Side chains at a nanobody interface with YhbI

The surface this nanobody covers is a patch of helices on YhbI, an uncharacterized helix-turn-helix transcriptional regulator from Bacillus subtilis. Aromatic rings, leucines and small alanines lie there among polar and charged side chains.

Target sequence: MTESERALLTFEQLFDTSRAIYKKQKKILEIVLEPFDITVLQYLLMFKIHQSGSTPLSKLAMSLDLKPASVTRMTDILYKRQLMNRYDSPDDRRIVMIQLTEEGEELIEKAAVQYAKMGAGLYQKLDTSQLQYLRKLAGSLTKLAEGCSEKSGN

Starting nanobody, 118 residues: QWQLVESGGGLVQAGGSLRLSCTASGFSSDIFVMGWYRQTAGNEREWVAFITPGGKTNYADSVKGRFTISRDNAKNTVYLQMNSLKPEDTAVYYCAAIPRNEFLFFHWGQGTPVTVSS

This is the structural model for those sequences.
């Protein structure tokens, strides 16, 4: 590795690079989502429900690392827009379940396609090997972050 | 490790047809969006067509009416039927996938070259 490449891998440089990448990804999502009139955070919420199906509101808050009140407000906004439904769990009426409507699922699909169209431009200069290394590193860092959160959140 | 394996590329005369296929394997979740990009020499990679699990399709304007994308969800395979091929369709065609558990990163294959001669 060159001296420059070694310096980029310092902990401080890794943090700055990660933040810069996040900001660019967020900007791309903002552009993609503008025609649908939803925020990036609202999209992440909807996508999590899309992945899991009908989900307890409390689990949604945990998985996104958000305060329950924040998730409640977002689901209320999306419910009023007919993108989500809420109902009491048949097994435990104290548990509020959240699911996407057909309109909500359609929005997720349209947004994913639009993101696919734009995402190619962002990463097209990386070859397959570089993409695989990037994803492997991201996975390792995610596991480390989850381990720290679990231990401190116990 | 995940893989996307393209096949079906080759040399074809203008006006002819080709069928590309791509099989996804080794992903930790099912595949949400699948599709195709292409890249001509000296240019940026451009999207061609994408398809959702429910079969909803999207096409670049330059290929509408000539290309048809389809998928077999059980086999994690996407197809691109390319009809009425033009020399301008000459490119390396890349299969792409978005697995259900990832929405920010793309996976693409090594590409399959398509040459359309006049």
């Amino acid at each position: 590795m060159t001296e420059s490449e070694r310096a980029l891998l310092t902990f401080e440089q890794l943090f700055d690079t990660s933040r810069a990448i996040y900001k660019k990804q967020k900007k791309i999502l903002e552009i993609v989502l503008e025609p649908f009139d939803i925020t990036v955070l609202q999209y992440l919420l909807m996508f999590k429900i899309h992945q899991s199906g009908s989900t307890p509101l409390s689990k949604l808050a945990m998985s996104l690392d958000l305060k329950p009140a924040s998730v409640t407000r977002m689901t209320d906004i999306l419910y009023k827009r007919q993108l989500m439904n809420r109902y009491d769990s048949p097994d435990d009426r104290r548990i509020v379940m959240i699911q996407l409507t057909e309109e909500g699922e359609e929005l997720i699909e349209k947004a994913a396609v639009q993101y696919a169209k734009m995402g190619a431009g962002l990463y097209q200069k990386l070859d397959t090997s570089q993409l695989q290394y990037l994803r492997k590193l991201a996975g390792s860092l995610t596991k480390l972050a989850e381990g720290c959160s679990e231990k401190s959140g116990n | 490790q995940w893989q996307l394996v393209e096949s079906g590329g080759g040399l074809v005369q203008a006006g002819g047809s080709l069928r590309l296929s791509c099989t996804a394997s080794g992903f930790s979740s099912d595949i949400f969006v699948m599709g195709w990009y292409r890249q001509t020499a000296g240019n940026e990679r451009e999207w061609v067509a994408f398809i959702t699990p429910g079969g909803k399709t999207n096409y670049a304007d330059s290929v509408k009416g000539r290309f048809t994308i389809s998928r077999d969800n059980a086999k994690n395979t996407v197809y691109l039927q390319m009809n009425s091929l033009k020399p301008e369709d000459t490119a390396v065609y890349y299969c792409a996938a978005i697995p259900r558990n990832e929405f920010l990163f793309f996976h693409w294959g090594q590409g399959t070259p398509v040459t359309v001669s006049s």

Residues are numbered sequentially along each chain, with no antibody numbering scheme, and CDR1, CDR2 and CDR3 are the binder's variable loops. Every structure and binding outcome here is computed, and none has been checked by experiment. Each candidate is made from, and compared with, the best variant so far, called the working design.

Does F105L, in the binder's CDR3, gain or lose affinity relative to the starting design?

Result: Neither gain nor loss is predicted. The phenylalanine rests against target Y123, L134 and R135, whereas leucine reaches only Y123. The full reach of the ring therefore seems dispensable. The starting sequence remains the working design.

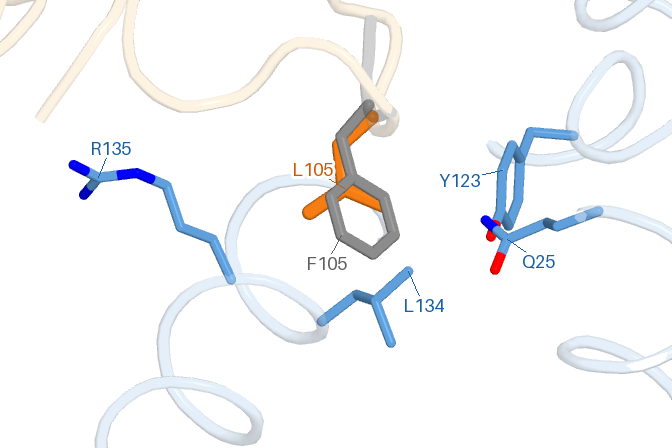
F105L is shown with the old side chain in gray, the new one in orange, and target Q25, Y123, L134 and R135 in blue. Only one of the repeated predictions is pictured each time, with dashes for its possible hydrogen bonds; the text counts only contacts that most of the models share.

Does F105E, at the same position, improve complementarity with the target?

Result: No, predicted binding worsens. Glutamate only grazes target R135, and binder W108 loses its contacts with target Y123, Q124 and L131. A carboxylate is costly to remove from water, so it probably suits this largely nonpolar spot less well than leucine does. F105 stays.

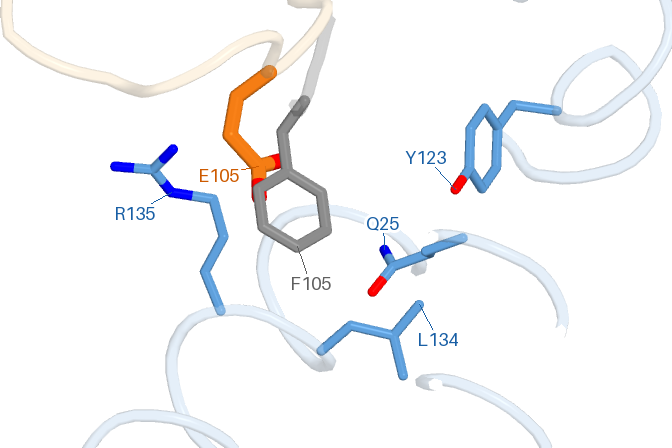
F105E is shown with target Q25, Y123, L134 and R135.

How does F32K, in CDR1, change binding to the target?

Result: It leaves modelled binding as is. The ring lies against target F47, H50, I108, E109 and A112, and lysine retains E109 and A112. Binder V33 and I98 pick up contacts with target V113 and A112, respectively. These gains and lysine's long hydrocarbon stem may offset the lost ring. The substitution is not kept.

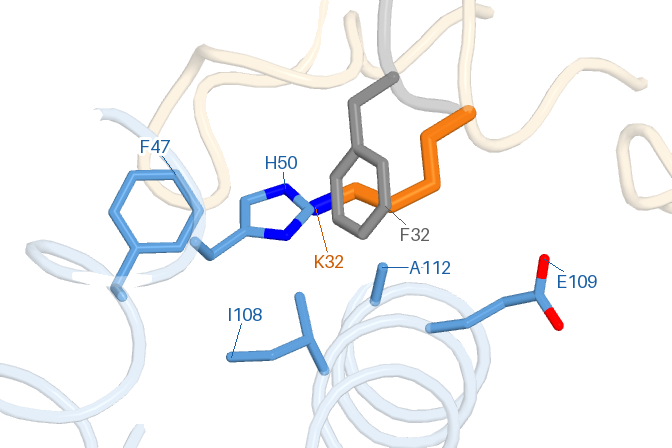
F32K is shown with target F47, H50, I108, E109 and A112.

Is affinity gained or lost with N58D, in CDR2?

Result: Neither, by prediction. Asparagine touches target V113 and K117 and hydrogen bonds to the lysine. Aspartate exchanges these contacts for a salt bridge to K117, apparently an even trade. The working design keeps N58.

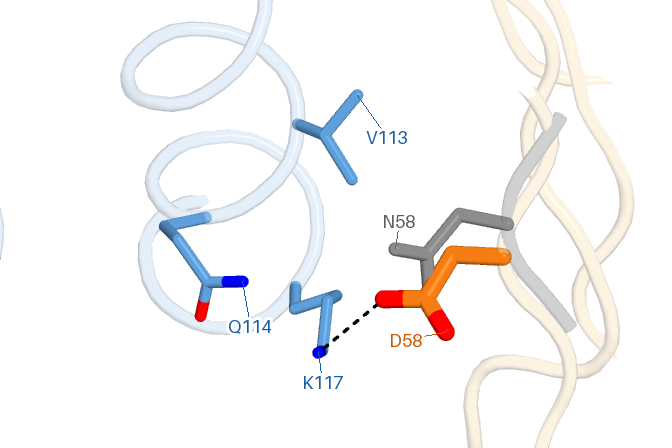
N58D is shown with target V113, Q114 and K117.

Does N58T make for a better fit at the interface?

Result: No, computed binding is unchanged. Threonine stays against target V113, a natural partner for its methyl group, but gives up K117. Taken with the aspartate candidate, this suggests that a bond from position 58 to that lysine matters little. N58 again stays.

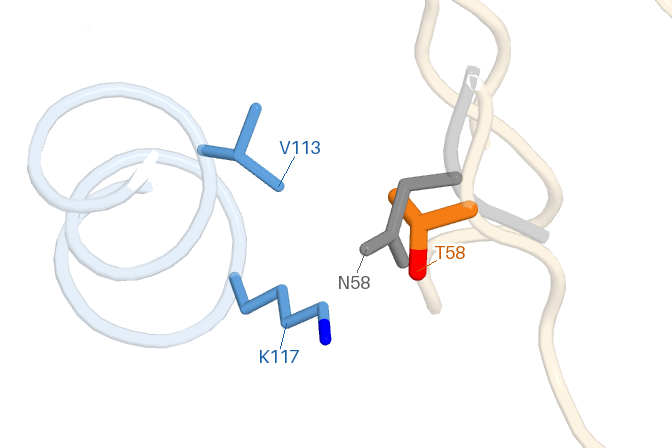
N58T is shown with target V113 and K117.

What does F103P, in CDR3, do to binding?

Result: Predicted binding stays about where it was. Phenylalanine nestles among target L29, Y43, L44 and F47, while proline meets only F47. Proline restricts the backbone, which might compensate for the smaller contact area, but the contacts alone do not explain the tie. The working design is unchanged.

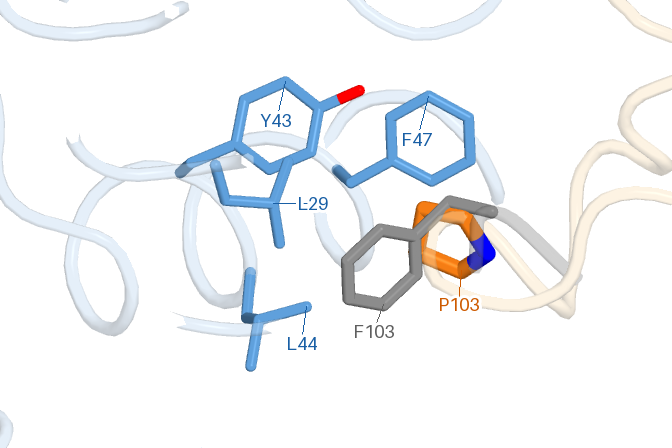
F103P is shown with target L29, Y43, L44 and F47.

Does a candidate combining K56I in CDR2 with R100D and F105A in CDR3 gain or lose affinity?

Result: Its expected affinity is about the same. Binder K56 only skims target E106 and E109, whereas isoleucine settles against E106 and K110. Aspartate at 100 preserves arginine's hydrogen bond to target H50 and its backbone bond to Q51. Alanine at 105 loses the ring's contacts and makes no lasting ones of its own. Gains and losses could be cancelling, so no single effect can be read here. The set is not carried forward.

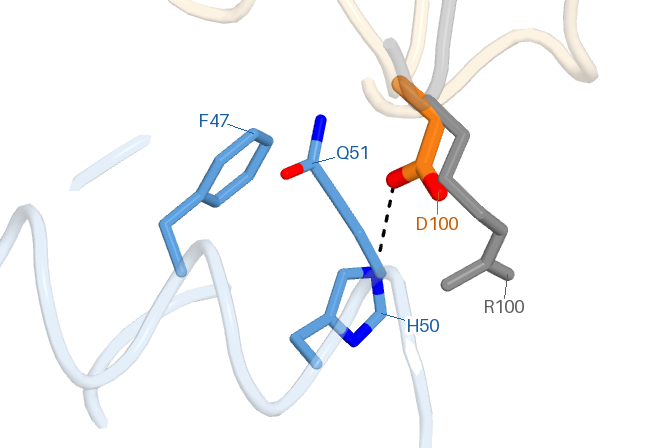
R100D is shown with target F47, H50 and Q51.

Does F106D, in CDR3, improve complementarity with the target?

Result: No, predicted binding becomes far worse. The phenylalanine sits against target A116. With aspartate, the complex cannot be modelled reliably, so there are no new contacts to inspect. A likely cause is that a charge now faces an alanine methyl group, which offers it no polar partner. The substitution is dropped.

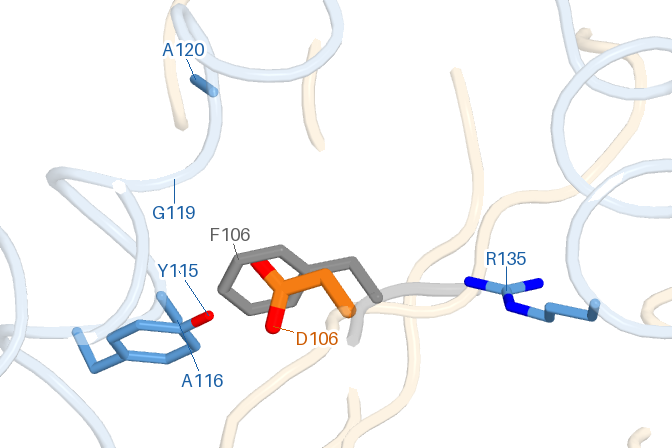
F106D is shown with target Y115, A116, G119, A120 and R135.

How do F32L in CDR1, T52N in CDR2 and F105D in CDR3 together change binding?

Result: They slightly erode predicted binding. Leucine at 32 retains only target E109 from the ring's broad footprint. Asparagine at 52 hydrogen bonds to E109, which threonine simply leaned against. Aspartate at 105 trades nonpolar contacts for a salt bridge to target R135, while binder E102 loses its own bridge to that arginine. The decline echoes F105E, though it cannot be assigned to any one substitution. None is kept.

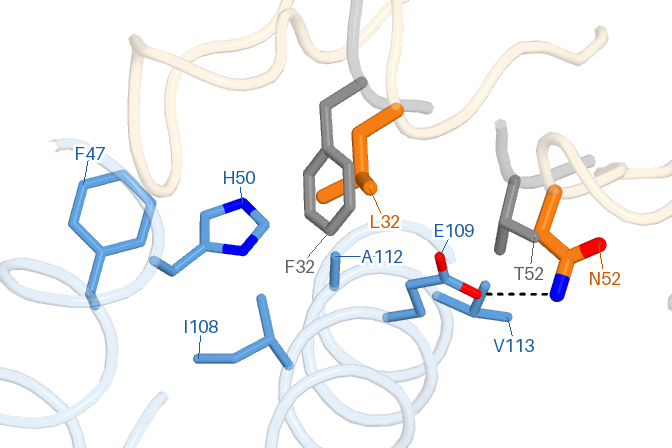
F32L and T52N are shown with target F47, H50, I108, E109, A112 and V113.

Is affinity gained or lost when CDR3 takes N101S, F103P and F106L together?

Result: The candidate gains predicted affinity. Binder N101 barely reaches target Q51, while serine forms a backbone hydrogen bond to it. Proline at 103 again keeps only target F47, and neighbouring binder L104 now meets target L44, though it no longer rests against Y115. Leucine at 106 holds target A116 and adds A120, plausibly fitting these small nonpolar residues well.

F103P alone was neutral, so the gain presumably needs at least one of the other substitutions, but neither is tested separately. All three enter the working design.

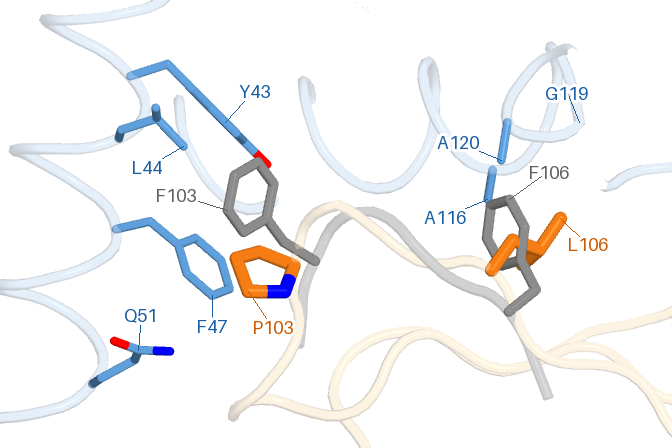
F103P and F106L are shown with target Y43, L44, F47, Q51, A116, G119 and A120.

Does S101T improve the fit of this revised CDR3?

Result: No, modelled binding is unchanged. Serine's backbone hydrogen bond to target Q51 gives way to simple contact between threonine and that glutamine. Either small hydroxyl side chain seems acceptable, and the hydrogen bond does not look essential. S101 stays.

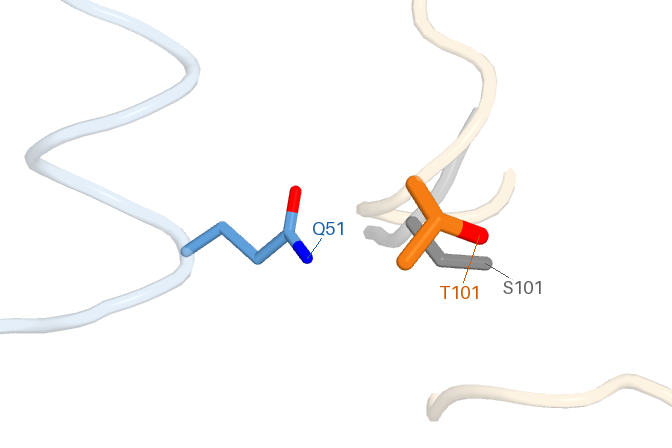
S101T is shown with target Q51.

What effect does F32S, in CDR1, have on binding?

Result: It erodes predicted binding. Serine merely brushes target H50, leaving behind the ring's contacts with F47, I108, E109 and A112. Since lysine was tolerated in the earlier working design, the position probably needs enough length and hydrocarbon to reach the target, aromatic or otherwise. F32 is retained.

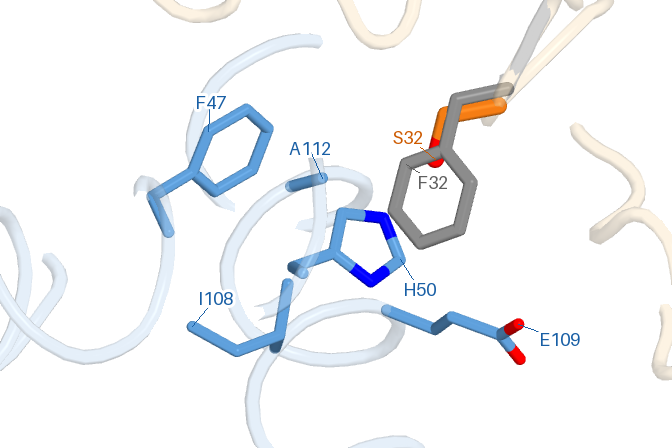
F32S is shown with target F47, H50, I108, E109 and A112.

Does G54S, in CDR2, gain or lose affinity relative to the working design?

Result: A gain is predicted. Glycine scarcely meets target E109, but serine hydrogen bonds to it through both backbone and side chain, and binder T52 adds a hydrogen bond of its own. A carboxylate can accept several donors at once, so this cluster probably accounts for the improvement. G54S joins the working design.

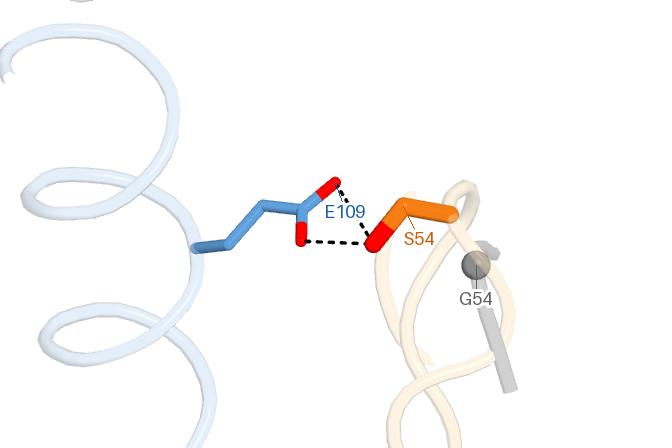
G54S is shown with target E109.

Does D30N, in CDR1, improve complementarity at the interface?

Result: No, expected binding is unchanged. Neither residue makes lasting contact with the target, which probably explains why removing the charge matters little. In the framework, binder R45 gains contacts with target Q124 while binder W2 loses others, with no evident net effect. D30 stays.

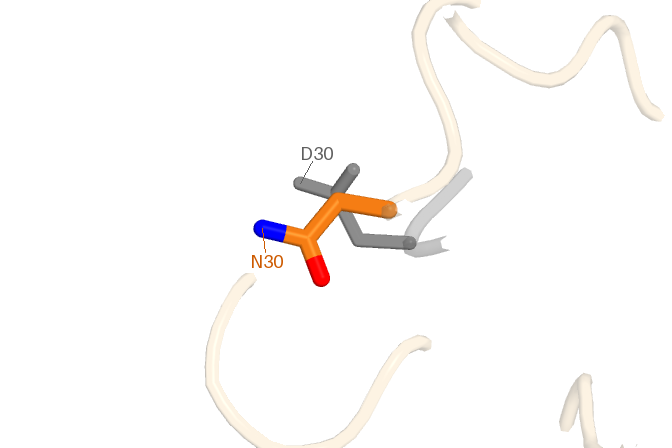
D30N is shown with no target residue near enough to be drawn.

How does R100D, made alone in CDR3 of the working design, change binding?

Result: It boosts predicted binding. Arginine lies against target H50, hydrogen bonds to it and makes a backbone bond to Q51, whereas aspartate simply rests against Q51. Binder P103 gains contact with target Y43, and binder F105 loses target R135. These contacts do not readily explain the gain, although a shorter side chain may let the loop settle differently. The earlier neutral candidate containing R100D had other substitutions and a different background, so the benefit may depend on context. R100D is kept.

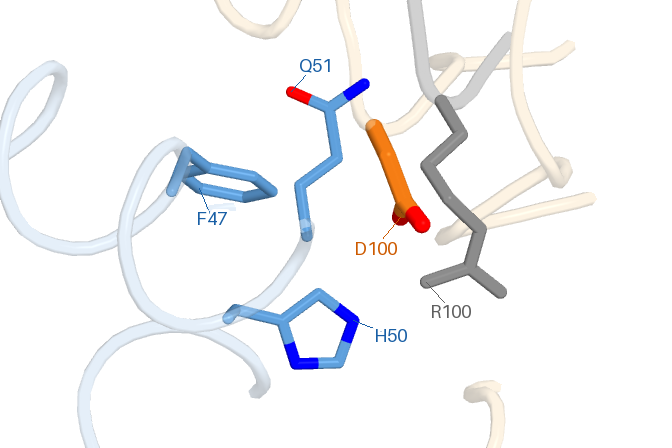
R100D is shown with target F47, H50 and Q51.

The best design overall carries G54S, R100D, N101S, F103P and F106L. It is predicted to bind far better than the start, and its interface is modelled with confidence.

Final sequence: QWQLVESGGGLVQAGGSLRLSCTASGFSSDIFVMGWYRQTAGNEREWVAFITPSGKTNYADSVKGRFTISRDNAKNTVYLQMNSLKPEDTAVYYCAAIPDSEPLFLHWGQGTPVTVSS

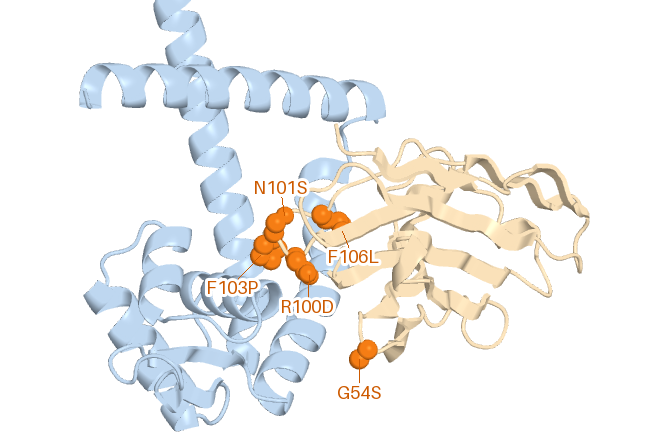
The whole final complex is shown with the target in pale blue, the binder in pale orange, and side chains that differ from the start as orange spheres.

Against this target, the predictions favor nonpolar contact with the helices, supported by well-placed hydrogen bonds. Binder position 106 suits a hydrophobic side chain, leucine in the best design, facing target A116 alongside binder F50 and I98. Position 32 suits a large side chain such as phenylalanine, which spans target F47 to A112. Binder P103 and L104 together cover target L29, Y43, L44 and F47, while framework residues Y37, W47 and W108 meet the stretch from target A116 to A120. Of these, only positions 32, 103 and 106 are tested by substitution.

Among polar residues, the predictions favor small hydroxyl donors at binder 52 and 54 around target E109, and serine or threonine at 101 beside target Q51. In the revised loop, they prefer aspartate to arginine at 100. Positions 30 and 58 tolerate the changes tried, and 105 accepts a smaller nonpolar residue. They argue against serine at 32, against an acidic residue at 105 despite the nearby target R135, and most strongly against aspartate at 106.